# Fitting a minibinder to C10orf53

A phenylalanine on a loop, followed by two glycines, was the most distinctive residue of this site, offering both an aromatic ring and backbone for hydrogen bonding. It belonged to our target, the UPF0728 protein C10orf53.

Target sequence: MPKNAVVILRYGPYSAAGLPVEHHTFRLQGLQAVLAIDGHEVILEKIEDWNVVELMVNEEVIFHCNIKDLEFGGDGKLDPLCEKARIAVLNAY

Starting design, a helical minibinder of 82 residues: SRLMRRVKEEAARLKRELLQRIEDEDIRRQIEEKYEEVVRLGPPDSYIAEALDFIRSLLRGPPKHRLRNFIEFLEFVIRESQ

However plausible they look, all the structures and binding effects here were computed, and none was measured.

At the start, the binder's helix 1 touched target Ala17 and Leu19. Helix 3 lay across the target from Tyr14 to His24 and reached that loop phenylalanine, Phe72. Helix 4 met target Phe26, Glu71, Phe72 and Leu78. Each step made replacements in the incumbent, the best design so far.

## 1. Y47K/E72T

What Y47K/E72T did to predicted binding was reduce it sharply. Binder Tyr47, in helix 3, had rested against target His24, while binder Glu72, in helix 4, grazed target Phe26 and Gly74. The variant could not be placed reliably, so losing the tyrosine ring was only a possible cause. The starting design stayed.

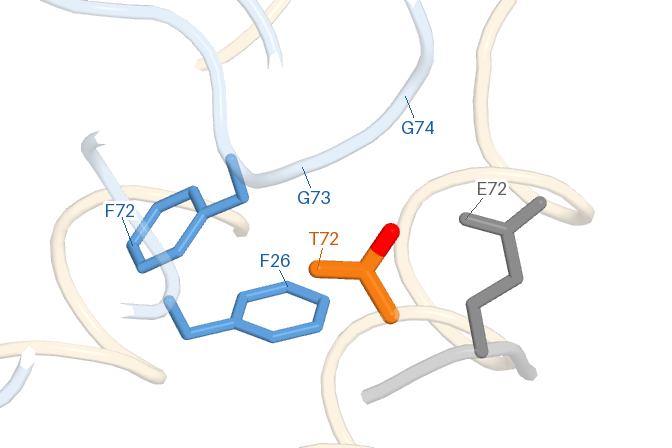
E72T laid onto the earlier design's pose, with the old side chain gray, the new one orange, and target Phe26, Phe72, Gly73 and Gly74 blue. Throughout, dashed lines are the polar contacts of just the one model drawn; the text goes by what most predictions agree on, which may be fewer bonds.

## 2. Y47D/E50D

When the binder took on Y47D/E50D, its modelled engagement was severely impaired. Binder Glu50, in helix 3, had hydrogen-bonded to target Tyr14 and His24. No dependable complex emerged. Aspartate keeps the charge but is one carbon shorter and may have fallen short of those partners, although binder Tyr47 was also lost again.

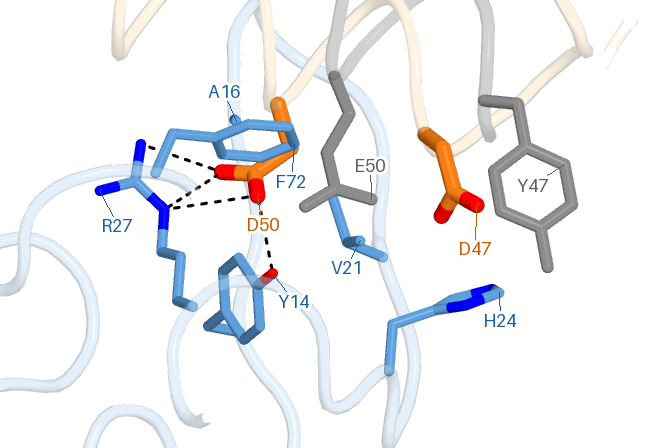
E50D and Y47D with target Tyr14, Ala16, Val21 and His24.

## 3. E50P/L52A/R56S

The binder with E50P/L52A/R56S was expected to bind far less avidly than the incumbent. All three positions lay in helix 3, where Leu52 had leaned on target Ala17 and Arg56 had brushed it. The new arrangement was uncertain, but proline cannot supply glutamate's hydrogen bonds and may also have distorted the helix.

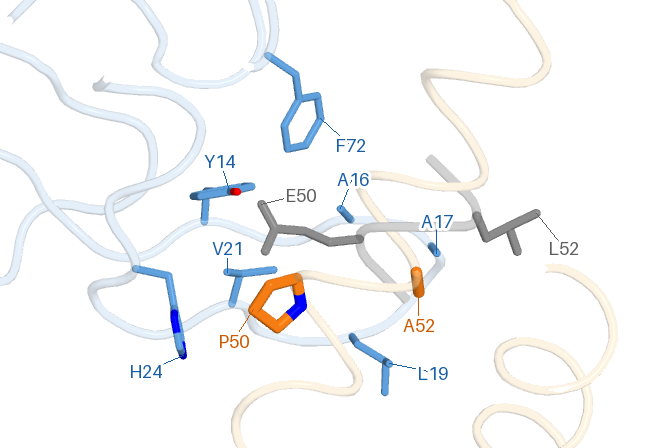
E50P and L52A with target Tyr14, Ala16, Ala17 and His24.

## 4. S57L/R66N

Relative to the incumbent, S57L/R66N seemed to leave predicted complex formation about unchanged. In binder helix 3, Leu57 settled against target Phe72, which serine had only skimmed. In helix 4, Asn66 gave up arginine's salt bridge to target Glu71. A gain may have offset a loss, or neither mattered much. The pair was not kept.

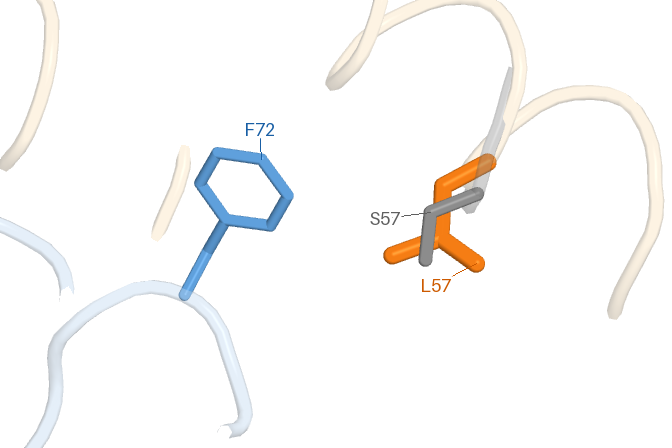
S57L beside target Phe72.

## 5. A49L/D53Y

With A49L/D53Y in place, computed binding was far weaker than the incumbent's. In binder helix 3, Ala49 had fitted against target Ala16 and Leu19, while Asp53 touched Ala16 and hydrogen-bonded to the backbone of target Ala17. No trustworthy placement was found. The larger side chains may have crowded this close approach.

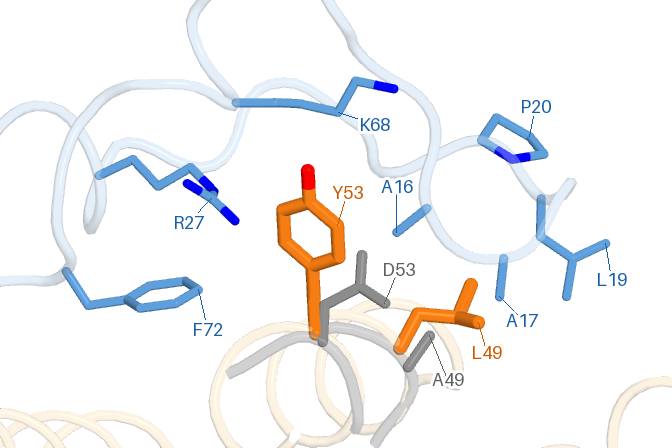
D53Y and A49L with target Ala16, Ala17 and Leu19.

## 6. D53L/R66K

The bottom line on D53L/R66K was poorer predicted binding. Binder Leu53 still touched target Ala16, but its hydrocarbon side chain could not bond to the Ala17 backbone, and binder Leu52 lost its Ala17 contact too. Binder Lys66 scarcely reached target Glu71, though binder Glu50 gained a salt bridge to target Arg27. Since step 4 had tolerated losing Arg66, position 53 was the likelier cause.

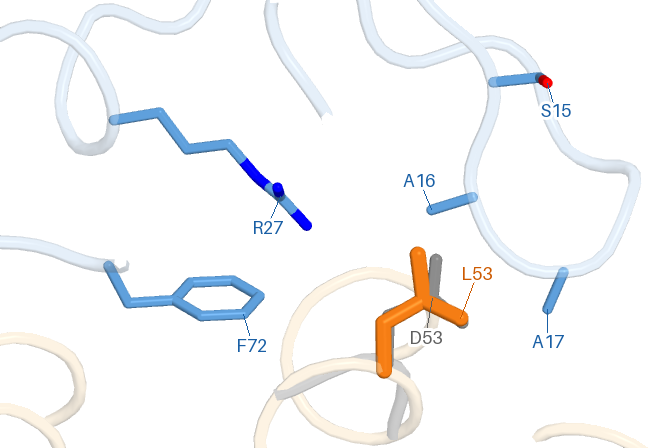
D53L with target Ser15, Ala16 and Ala17.

## 7. S46G/F76Y

What S46G/F76Y did to modelled binding was improve it, and the variant became the incumbent. In binder helix 3, Ser46 had contacted target Val21 and hydrogen-bonded to His24, whereas glycine only grazed that patch. In helix 4, Tyr76 lay against target Phe26, as phenylalanine had. These contacts did not explain the gain, and neither replacement could be credited alone.

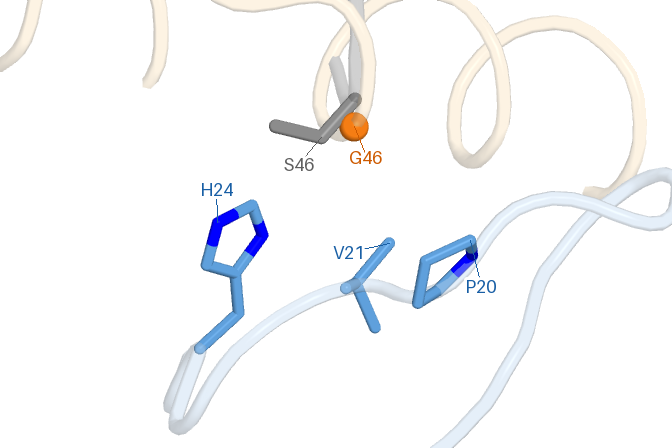
S46G with target Pro20, Val21 and His24.

## 8. R56K/F73M

Once the binder took on R56K/F73M, its predicted engagement was greatly impaired. Binder Lys56 lost a faint contact with target Ala17. In helix 4, Met73 reached both target Phe26 and Phe72, while binder Glu72 traded its packing against Phe26 for a hydrogen bond to the backbone of target Gly74. Flexible methionine may have been a poor substitute for a rigid ring against Phe26.

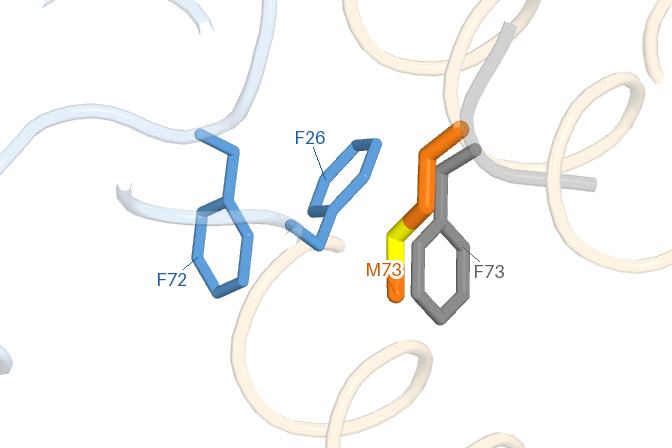
F73M with target Phe26 and Phe72.

## 9. D53K/E72M

The binder with D53K/E72M was predicted to bind much less avidly than the incumbent. Binder Asp53 had held the backbone of target Ala17, and binder Glu72 had rested on target Phe26. The variant's position was unresolved. Lysine reverses aspartate's charge and cannot accept a hydrogen bond, which plausibly contributed.

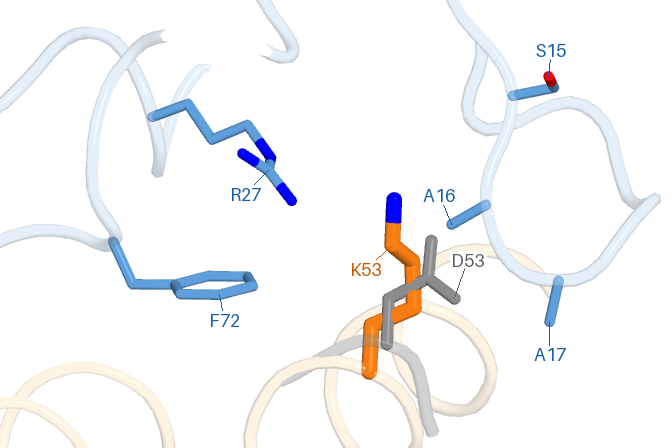
D53K with target Ala16, Ala17 and Arg27.

## 10. M4I/K34H/A51L

Relative to the incumbent, M4I/K34H/A51L seemed to favor complex formation in the prediction, and all three were carried forward. Binder Ile4, in helix 1, brushed target Leu19 as methionine had. Positions 34 and 51, in helices 2 and 3, made no lasting target contact before or after. The contacts offered no explanation, though better packing within the binder was conceivable.

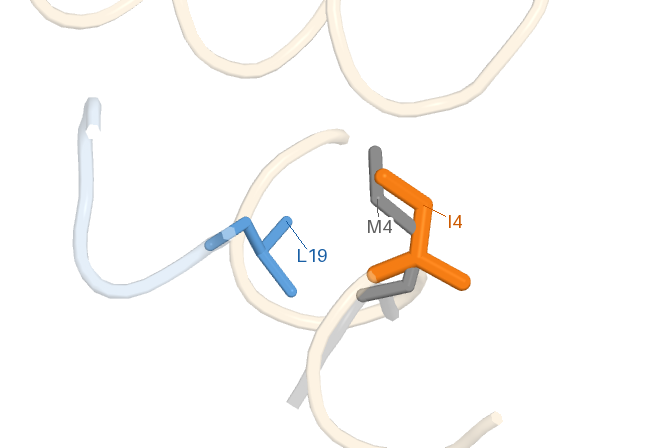
M4I beside target Leu19.

## 11. L3D/D53P/F54A

With L3D/D53P/F54A in place, modelled binding was much weaker than the incumbent's. In binder helix 1, Asp3 hardly reached target Leu19, leucine's former partner. In helix 3, Pro53 lost the bond to the backbone of target Ala17, and Ala54 met target Phe72 with only a methyl group. New contacts with target Arg27 and Glu71 apparently could not make up for lost nonpolar surface, the missing bond or a strained helix.

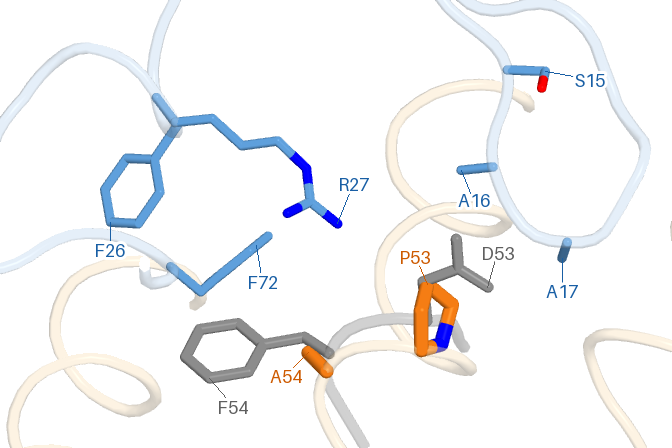
D53P and F54A with target Ala16, Ala17 and Phe72.

## 12. F54L/Y76L

The verdict on F54L/Y76L was poorer computed binding. Binder Leu54 still met target Phe72, and binder Leu76 still met target Phe26, but perhaps less snugly than flat rings had. Binder Glu50 also lost its hydrogen bond to target His24. Salt bridges appeared with target Arg27 and Lys68, yet the incumbent stayed.

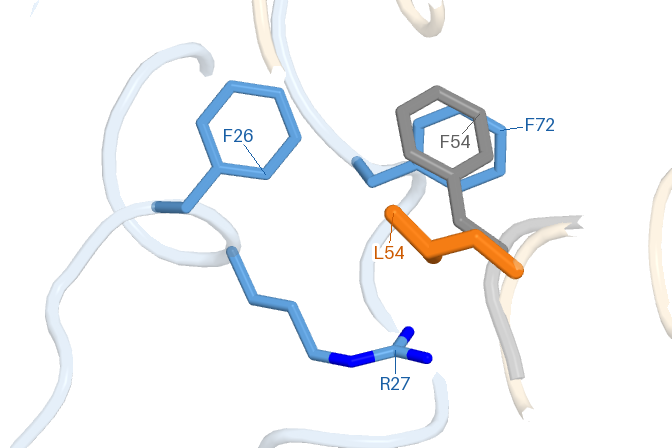
F54L with target Phe26, Arg27 and Phe72.

## 13. E50Y/F54L

What E50Y/F54L did to predicted binding was reduce it steeply. Binder Tyr50 spread over target Tyr14, Val21, His24, Phe26 and Arg27 and bonded to the Phe26 backbone, while binder Leu54 touched target Phe26 as well as Phe72. However, glutamate's hydrogen bonds to Tyr14 and His24 vanished, as did binder Asp53's to target Ala17. Broader contact apparently could not replace those particular bonds.

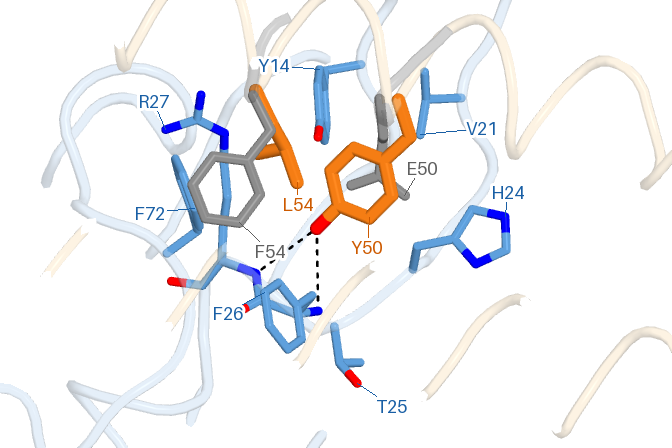
E50Y and F54L with target Tyr14, His24, Phe26 and Phe72.

## 14. I22V/P63A

When the binder took on I22V/P63A, its modelled engagement was enhanced, making it the incumbent. Both positions sat in binder loops, without persistent target contact before or after. Binder Arg66 gained a salt bridge to target Glu71, a pairing also seen at the start. The loops may have let helix 4 settle differently, but that was only an inference.

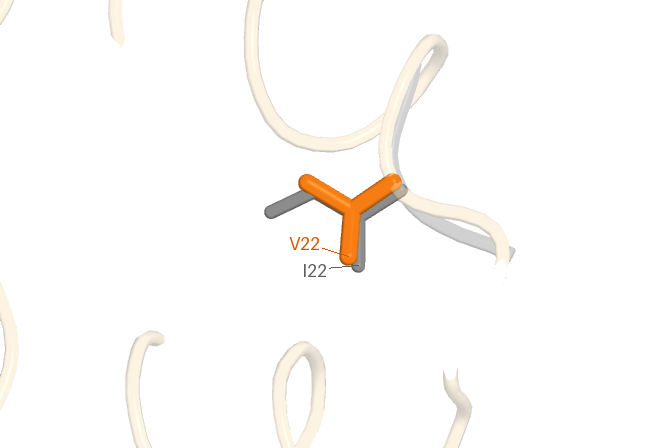
I22V, with no target residue near enough to be drawn.

## 15. F54M/S57A

The binder with F54M/S57A was expected to bind less avidly than the incumbent. Binder Phe54 and Ser57 had both pressed against target Phe72. Met54 kept that contact and added target Phe26, while Ala57 nearly lost touch. Although binder Leu58 and Asn69 also gained contacts with that target loop, the result again suggested a preference for a ring at position 54.

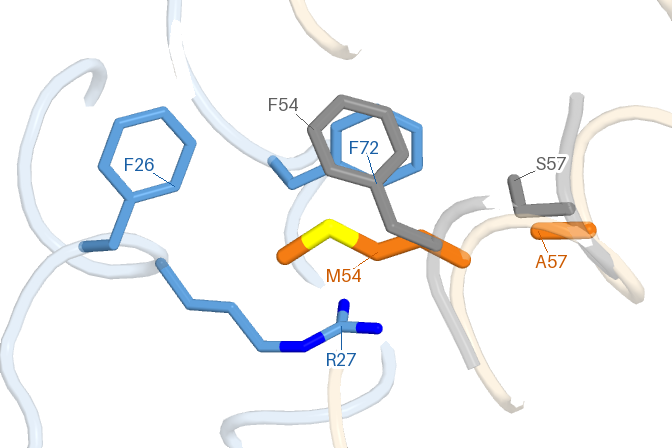
F54M and S57A with target Phe26, Arg27 and Phe72.

## 16. N69E/F73V

Relative to the incumbent, N69E/F73V seemed to strongly disfavor predicted complex formation. In binder helix 4, Asn69 had hydrogen-bonded to the backbone of target Phe72. Glutamate, which lacks the amide's donor group, lost that bond. Binder Val73 still touched target Phe26 with a smaller side chain, and contacts elsewhere with target Val21, Phe72 and Leu78 fell away. Either replacement could have been responsible.

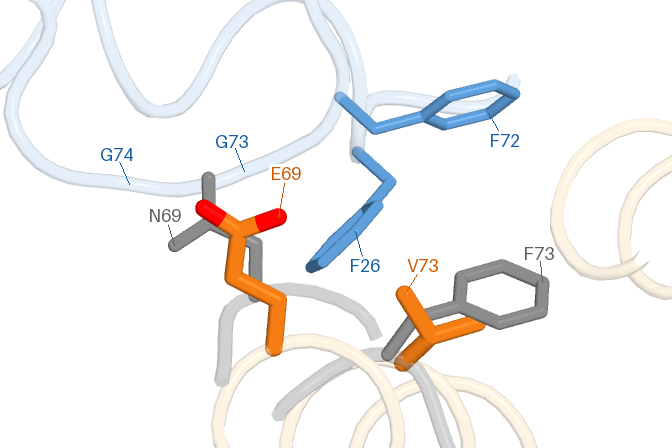
N69E and F73V with target Phe26, Phe72, Gly73 and Gly74.

## What this target wanted

The best design came from step 14. It carried M4I/I22V/K34H/S46G/A51L/P63A/F76Y and was predicted to bind far better than the start, with a confidently modelled interface.

Final sequence: SRLIRRVKEEAARLKRELLQRVEDEDIRRQIEEHYEEVVRLGPPDGYIAELLDFIRSLLRGPAKHRLRNFIEFLEYVIRESQ

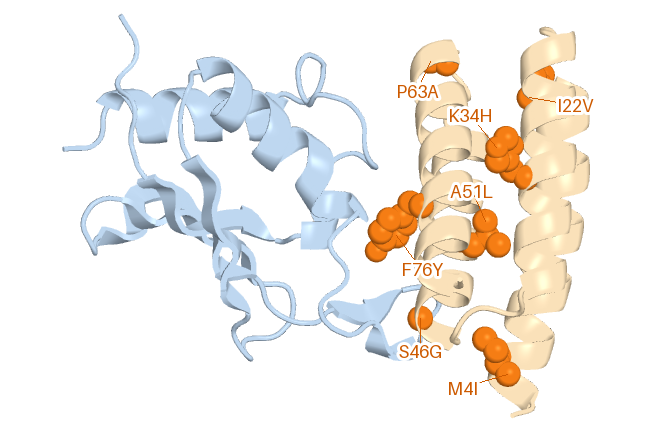
The whole final complex, with the target pale blue, the binder pale orange and the side chains that differ from the start as orange spheres.

No replacement was tested alone, so each preference was an inference. The predictions favored two acidic anchors in binder helix 3: Glu50, reaching target Tyr14 and His24, and Asp53, holding the backbone of target Ala17. On thinner evidence, they favored an amide at binder position 69 for the backbone of target Phe72.

Around those bonds, they favored binder rings facing target rings: Tyr47 on His24, Phe54 on Phe72, and Phe73 and Tyr76 on Phe26. Nonpolar binder Leu3, Val7, Leu52 and the small Ala49 covered the target's Ala16, Ala17 and Leu19 patch.

The predictions disfavored variants that put proline in helix 3, replaced either acidic anchor, or exchanged interface rings for nonaromatic side chains, even when new contacts appeared. The designs they favored kept the anchors and aromatic character, and varied the margins and the positions away from the target.